Editing a minibinder against 7,8-dihydroneopterin aldolase

The target is 7,8-dihydroneopterin aldolase from Hyphomicrobiales, an enzyme of folate synthesis. Its site combines a strand rich in aromatic residues with neighbouring helices and loops that carry several charged side chains.

Target sequence: MSIETDDVIILKGLAFYGYHGVMPEEGKVGCRFSVDVTCGLDLRAAAKSDDVDETISYEFIFNIVRDAFGEHRFKLLEALAQHIVDRLFEAHEEIDWVQIRVAKPEAPIPVVTGEFAVKLTRQRPDG

Starting binder, 77 residues: DEELREILDLFVEFAEERDFEILERGENSADALRRDGEDIYYIWASRYGVLVAMYGKNEEKAERILEELFEVLRRRR

Predicted complex (target, then binder):
């Protein structure tokens, strides 16, 4: 029986400007976004060997998240978040699960004075 | 996609005018880097997103770079 771990790689505090949103003005003016990603995978081999080939480079994860953020325009934060997760699973078979948070820290909603965020947790799909 | 080409052309012009070294000009995005002593500034643009990141202490300069880059790209869209 394998020993499960709670090991993660964290990429937190990515600040973007982007054009996602339901309203047409969001596609022209843009706004700030915040993205946090946590990837679950077994890091025990890399921790013992100090071999970069036994882990996923933070730069590779960053590149996937960055590129996915800018690839398509989405109306919903949920769709943007799911898209980033899909790209991470496609790029790295080692990732068992992903948790992602996508926020609009300065959402222009008259009755709300804070951020609007979605947080998704996804296990690698069976297929 | 002519809009994406214009975005990336403006990005490269912005980067070169401000002494960034172009790292890559790809089909869908471009990025560049600038070293100012211990501070490193990274800029990236694509059709739907812009990012500026830094390693170092001068967060105000990084934010100003982001605002200037976004303004340049937004005006030409």
């Amino acid at each position: 029986m394998s020993i499960e771990t709670d090991d993660v790689i964290i990429l937190k505090g990515l600040a973007f400007y982007g054009y996602h949103g339901v309203m047409p003005e969001e596609g022209k003016v843009g706004c700030r976004f915040s993205v946090d990603v946590t990837c679950g995978l077994d890091l025990r081999a890399a921790a013992k060997s100090d071999d970069v080939d036994e882990t996923i480079s933070y730069e590779f994860i960053f590149n996937i998240v960055r590129d996915a953020f800018g690839e398509h325009r989405f109306k919903l934060l949920e769709a943007l978040a799911q898209h980033i997760v899909d790209r991470l699973f496609e790029a790295h078979e080692e990732i068992d699960w992903v948790q992602i948070r996508v926020a609009k820290p300065e959402a222009p909603i008259p009755v709300v004075t804070g951020e609007f965020a979605v947080k998704l947790t996804r296990q690698r799909p069976d297929g | 996609d002519e809009e994406l080409r214009e975005i990336l052309d403006l990005f490269v012009e912005f980067a070169e005018e401000r002494d960034f070294e172009i790292l890559e000009r790809g089909e869908n995005s471009a990025d560049a880097l600038r070293r100012d002593g211990e501070d490193i500034y990274y800029i990236w643009a694509s059709r739907y997103g812009v990012l500026v990141a830094m390693y170092g202490k001068n967060e105000e300069k990084a934010e100003r770079i982001l605002e200037e880059l976004f303004e340049v790209l937004r005006r030409r869209r």

Nothing here is measured: all structures and outcomes are computed predictions. At the start, the binder's fourth strand pairs with the backbone of target Tyr17, its third strand lies against target Phe62 and Arg66, and its second helix covers target Tyr17 and Tyr19. Below, residues belong to the binder unless marked as the target's.

1. Do you think leucine 51 to alanine, valine 52 to tyrosine and arginine 74 to proline push predicted affinity up or down? Prediction: Up, and all three are carried forward. On the fourth strand, Tyr52 forms a backbone hydrogen bond with target Ala15, which valine only grazed, and also bonds to target Arg32. Ala51 keeps target Phe16 but gives up target Phe62, while Pro74 in the second helix leaves target Val29. Longer strand pairing may outweigh these losses, though no edit is tested alone.

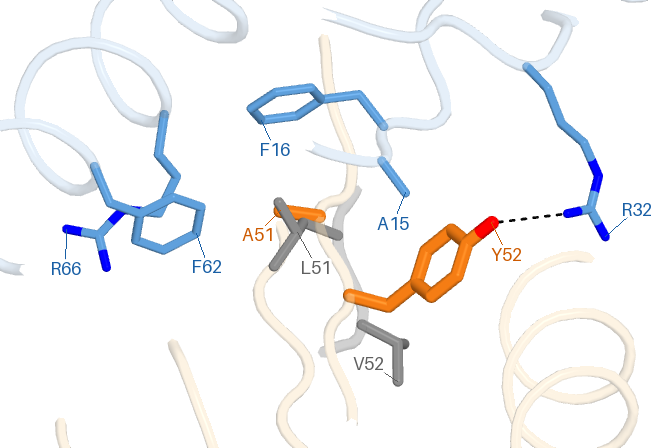
Leucine 51 to alanine and valine 52 to tyrosine, with old side chains gray, new ones orange, and target residues including Ala15, Phe16 and Arg32 blue. The close-ups each come from a single predicted structure, whose polar contacts are dashed; the text goes by what most predictions agree on, which may be fewer bonds.

2. Do tyrosine 42 to phenylalanine and glycine 49 to phenylalanine affect modelled binding? Prediction: They seem to: it weakens sharply, and the mutant cannot be placed reliably. Position 42 loses the hydroxyl that probably bonds to target Arg66. Gly49 sits close to target Tyr17, Gly18 and Phe69, where a ring may simply not fit.

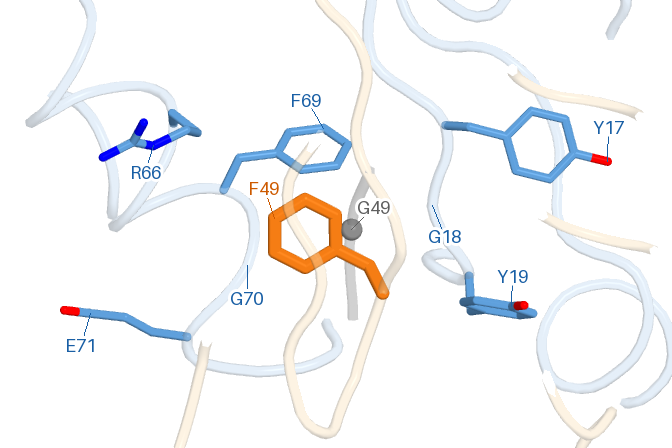
Glycine 49 to phenylalanine, near target Tyr17, Gly18 and Phe69.

3. You need a binder at least as good as the best design so far. Does tryptophan 44 to tyrosine with alanine 51 to histidine clear that bar? Prediction: No, it falls far short, with no dependable binding position. Trp44, on the third strand, rests against target Arg66 and Asp67, and Ala51 against target Phe16. Tyrosine offers less surface, and histidine may be too bulky or polar for its spot.

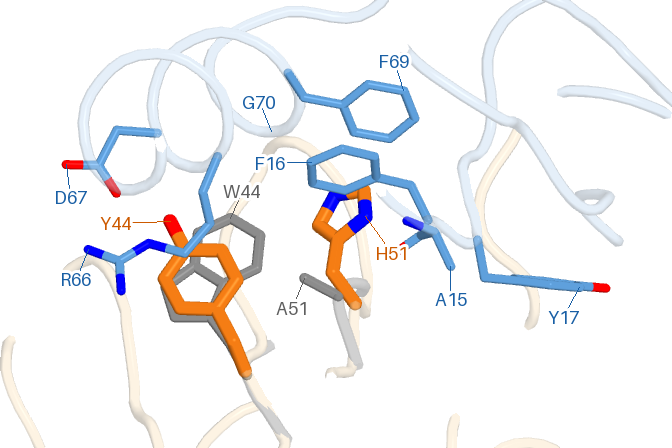
Tryptophan 44 to tyrosine and alanine 51 to histidine, overlaid on the earlier pose near target Phe16, Arg66 and Asp67.

4. Which way do aspartate 31 to lysine and tryptophan 44 to phenylalanine move expected affinity? Prediction: Far down, leaving the docking uncertain. Asp31, on the second strand, forms a salt bridge with target Arg66, so lysine would bring like charges together. The smaller ring at 44 probably also covers that arginine less well.

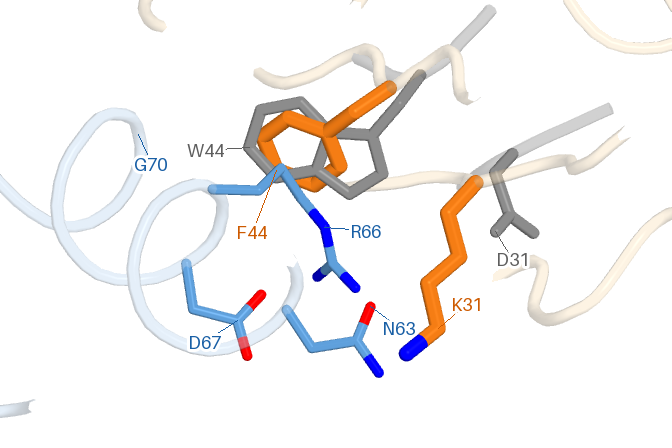
Tryptophan 44 to phenylalanine and aspartate 31 to lysine, near target Arg66 and Asp67.

5. Can you tell whether tyrosine 48 to asparagine, glutamate 67 to arginine and arginine 75 to glutamate affect predicted binding? Prediction: They appear to: it weakens. In its loop, Tyr48 spreads across target residues Gly70 to Arg73. Asparagine keeps much of this but loses target Glu71 and the backbone bond to target Tyr19. In the helix, Arg67 has no lasting contact, and position 75 loses its salt bridge to target Glu25. Either region could be responsible.

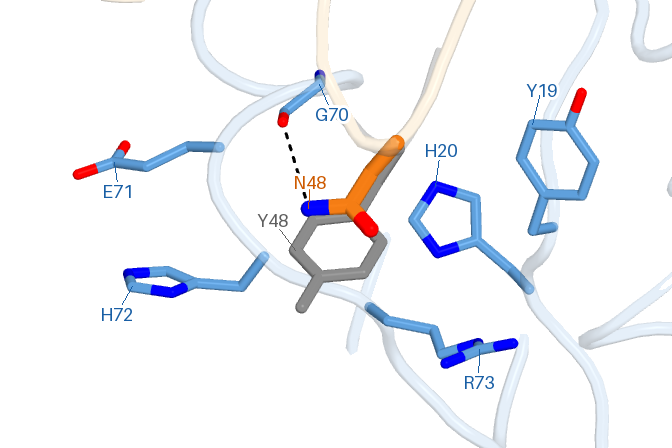
Tyrosine 48 to asparagine, near target Tyr19, Gly70 and Glu71.

6. Does a mutant with tyrosine 48 to methionine and arginine 76 to tyrosine at least match the best design so far? Prediction: No, it is far behind and finds no convincing fit. Methionine lacks the flat ring that lies against target His72 and Arg73. Near the helix end, Arg76 hydrogen-bonds to target Tyr19 and the backbone of target Lys28, so two separate patches may be disturbed at once.

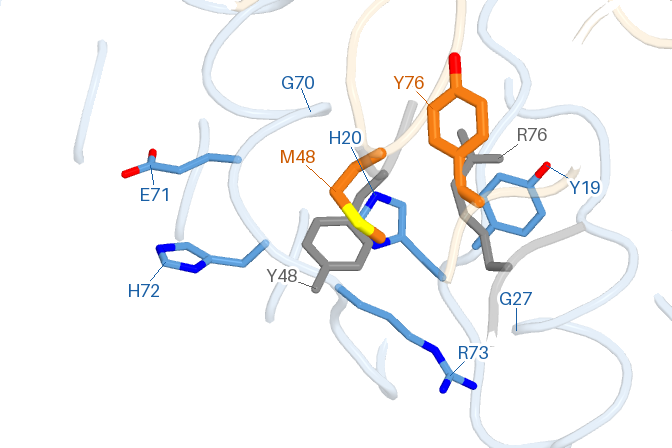
Tyrosine 48 to methionine and arginine 76 to tyrosine, near target Tyr19, His72 and Arg73.

7. Would you expect tryptophan 44 to tyrosine, serine 46 to aspartate, tyrosine 48 to aspartate and valine 50 to lysine to raise or lower computed affinity? Prediction: They lower it greatly, and no trustworthy complex emerges. Aromatic surface shrinks, and two new acids may be repelled near target Glu71. Lysine adds a charge where the binder pairs with target Tyr17, possibly a costly one to bury.

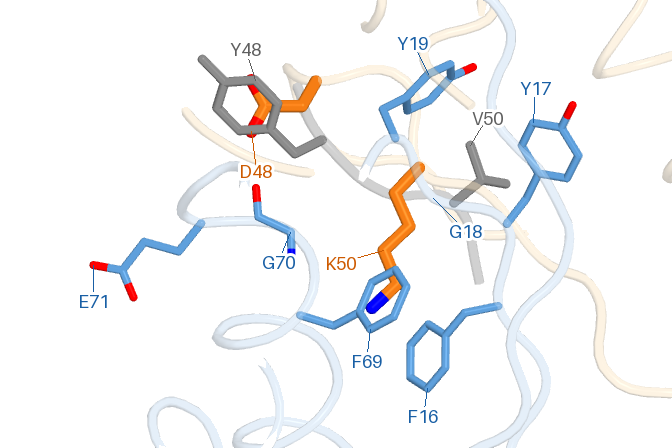
Tyrosine 48 to aspartate and valine 50 to lysine, overlaid on the earlier pose near target Tyr17, Tyr19 and Glu71.

8. Do glycine 49 to leucine and arginine 76 to leucine make a difference to modelled binding? Prediction: It seems so: binding is much weaker, and the binder's position is unclear. Leucine at 49 probably crowds the close approach to target Gly18 and Gly70. At 76, it cannot make the side-chain hydrogen bonds available to arginine.

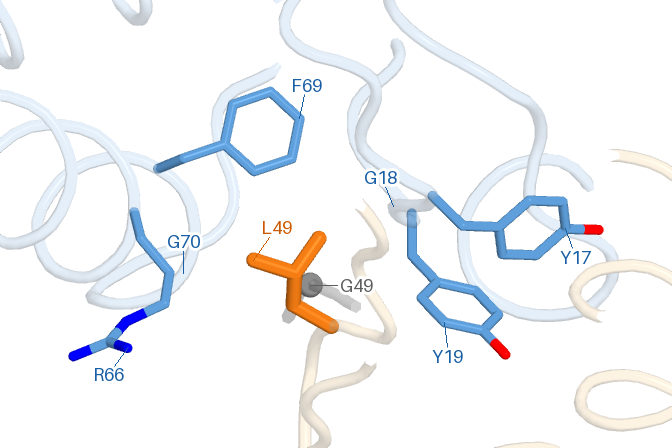
Glycine 49 to leucine, near target Gly18, Phe69 and Gly70.

9. Is tyrosine 52 to methionine with phenylalanine 70 to isoleucine at least as good as the best design so far? Prediction: Yes, it surpasses it, and both edits are kept. Met52 only brushes target Ala15, losing tyrosine's hydrogen bonds, while Ile70 in the helix rests on target Tyr17 as phenylalanine did. These contacts do not explain the gain.

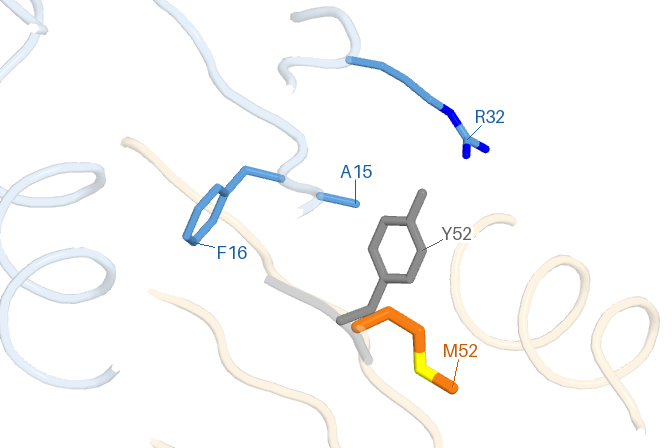
Tyrosine 52 to methionine, near target Ala15, Phe16 and Arg32.

10. In your view, do valine 50 to isoleucine and methionine 52 to tyrosine send predicted affinity up or down? Prediction: Up, making this the best design so far. Ile50 retains the backbone bond to target Tyr17 and now also presses against that residue. Like valine it suits a strand, but it offers an extra carbon. The restored Tyr52 regains its bonds to target Ala15 and Arg32 and reaches target Phe16. Both edits plausibly tighten the strand pairing.

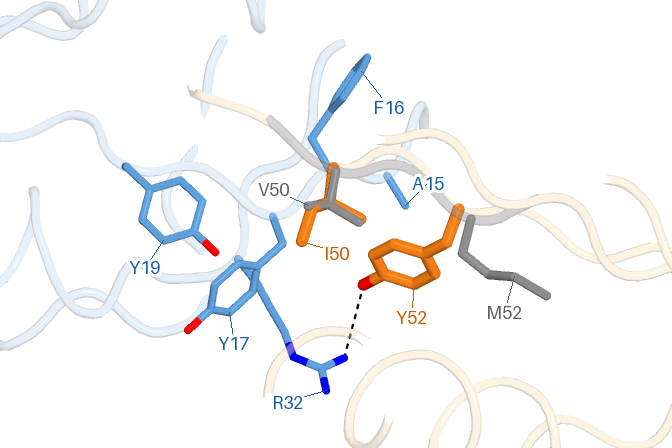
Valine 50 to isoleucine and methionine 52 to tyrosine, near target Ala15, Phe16 and Tyr17.

11. Does computed binding respond to tryptophan 44 to glutamate and glutamate 67 to tryptophan? Prediction: Apparently: it weakens greatly, with no reliable placement. Glutamate at 44 might attract target Arg66, but it removes the broad ring and would sit near target Asp67, another acid. Tryptophan at 67 cannot keep the salt bridge to target Arg32.

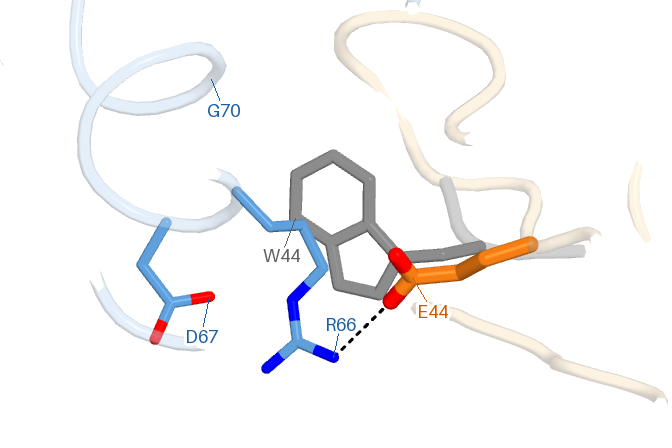
Tryptophan 44 to glutamate, near target Arg66 and Asp67.

12. With the best design so far as the bar, does alanine 51 to threonine with glutamate 63 to lysine clear it? Prediction: No, it falls short. Thr51 gains a hydrogen bond to the backbone of target Ala15 and contact with target Arg66, but neighbouring Tyr52 loses its backbone bond and its contact with target Phe16. Lys63 gives up a salt bridge to target Arg32. The new contacts seem not to repay those lost.

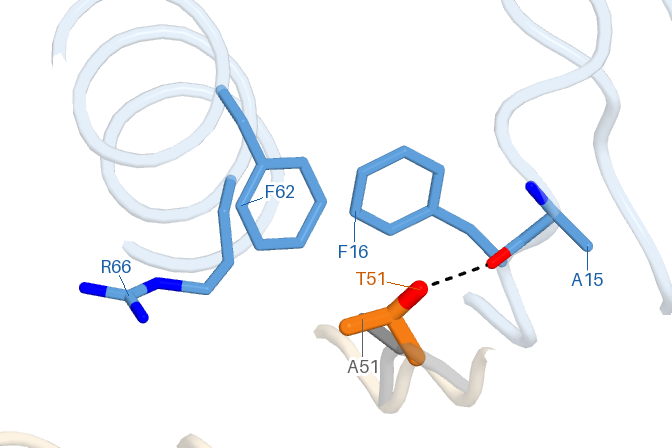
Alanine 51 to threonine, near target Ala15, Phe16 and Arg66.

13. Does expected affinity rise or fall with arginine 47 to phenylalanine, isoleucine 70 to methionine and arginine 76 to tyrosine? Prediction: It falls steeply. Position 47 stays marginal and Met70 still meets target Tyr17, but position 76 loses its backbone bond to target Lys28. Elsewhere, Tyr48 loses its backbone bonds to target Tyr19 and Gly70, and Ile50 its packing against target Tyr17. This suggests that the loop and strand have shifted.

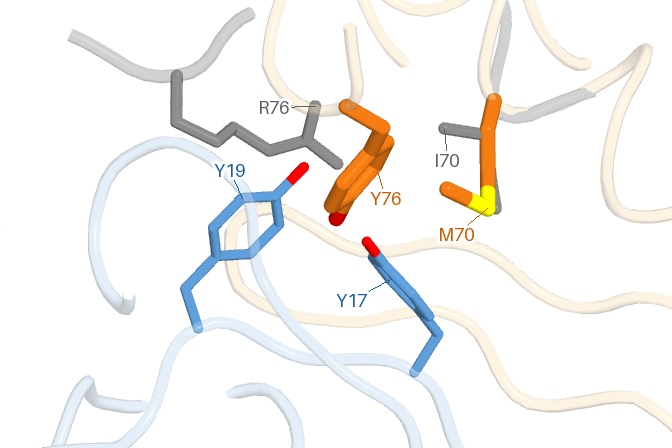
Arginine 76 to tyrosine and isoleucine 70 to methionine near target Tyr17 and Tyr19, with the old binder overlaid on the new pose.

14. Would you say isoleucine 70 to phenylalanine, leucine 73 to methionine, proline 74 to arginine and arginine 76 to alanine affect modelled binding? Prediction: They seem to: it improves, and all four are carried forward. Arg74 hydrogen-bonds to target Tyr17 and lies against target Val29, where proline had no stable contact. Phe70 stays on target Tyr17, and Met73 grazes target Tyr19. Ala76 leaves the target, and Tyr52 loses its bond to target Arg32. Removing proline may also steady the helix, but the gain belongs to the group.

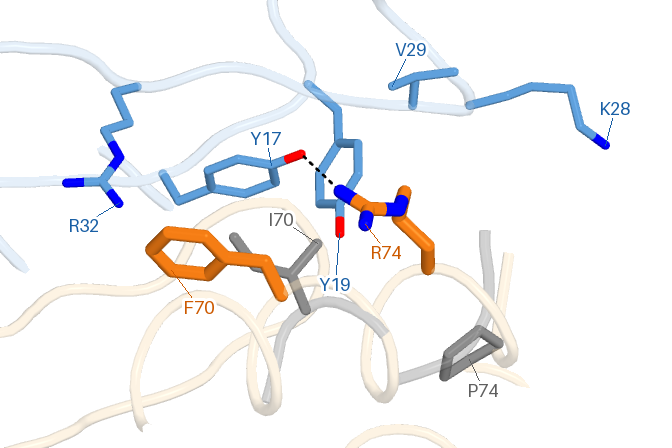
Proline 74 to arginine and isoleucine 70 to phenylalanine near target Tyr17 and Val29, with the old binder overlaid on the new pose.

15. Can a mutant with glycine 49 to glutamate, leucine 66 to glycine, glutamate 67 to glutamine and phenylalanine 70 to tyrosine equal the best design so far? Prediction: No, it trails badly, and its docking is unresolved. Glutamate would force bulk and charge into the tight spot by target Gly18. Glycine may loosen the helix, and glutamine removes a salt bridge to target Arg32. Any effect of Tyr70 beside target Tyr17 is hidden among these.

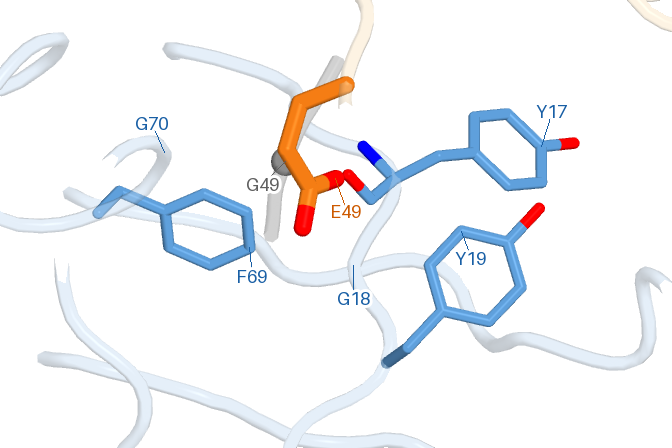
Glycine 49 to glutamate, near target Tyr17, Gly18 and Phe69.

16. Where do tyrosine 48 to asparagine, alanine 51 to leucine, phenylalanine 70 to tyrosine and arginine 74 to glycine take predicted affinity, up or down? Prediction: Far down. Asn48 gains a backbone bond to target Tyr19 but leaves target Glu71, and Gly74 loses target Tyr17 and Val29. Leu51 and Tyr70 newly reach target Phe62 and Arg32, respectively, yet unedited Trp44, Ser46 and Tyr52 all shed contacts, suggesting a poorer overall fit.

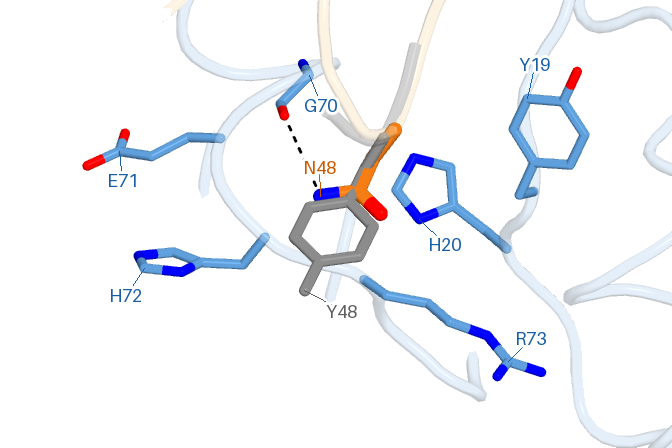
Tyrosine 48 to asparagine, near target Gly70, Glu71, His72 and Arg73.

The best design overall is mutant 14, predicted to be far better than the start, with a confidently modelled interface. Its net edits are valine 50 to isoleucine, leucine 51 to alanine, valine 52 to tyrosine, leucine 73 to methionine and arginine 76 to alanine.

Final sequence: DEELREILDLFVEFAEERDFEILERGENSADALRRDGEDIYYIWASRYGIAYAMYGKNEEKAERILEELFEVMRRAR

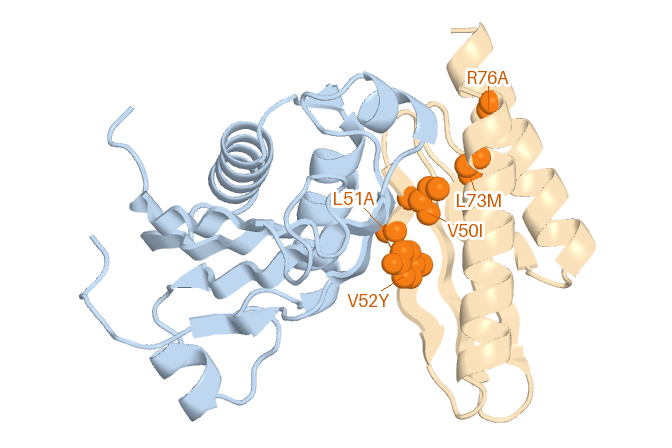
The final complex, with the target pale blue, the binder pale orange and side chains that differ from the start as orange spheres.

What does this target want? Because edits always come in groups, each preference is an inference. The predictions favor a strand that pairs with target Ala15 and Tyr17, carrying a branched hydrophobic residue at 50, a small one at 51 and tyrosine at 52, although methionine is tolerated there. They favor glycine at 49 and broad aromatics at 44 and 48: tryptophan against target Arg66 and Asp67, and tyrosine across target Gly70 to Arg73.

Around this core, they favor acids facing the target's arginines, with Asp31 joining Tyr42 at target Arg66, and Glu63 and Glu67 at target Arg32. The helix does best with a hydrophobic residue at 70 and arginine at 74, both meeting target Tyr17. The predictions argue against adding a side chain at 49, replacing Trp44 or Tyr48, enlarging Ala51, reversing the charges in salt bridges, or gaining a local contact at the expense of backbone pairing.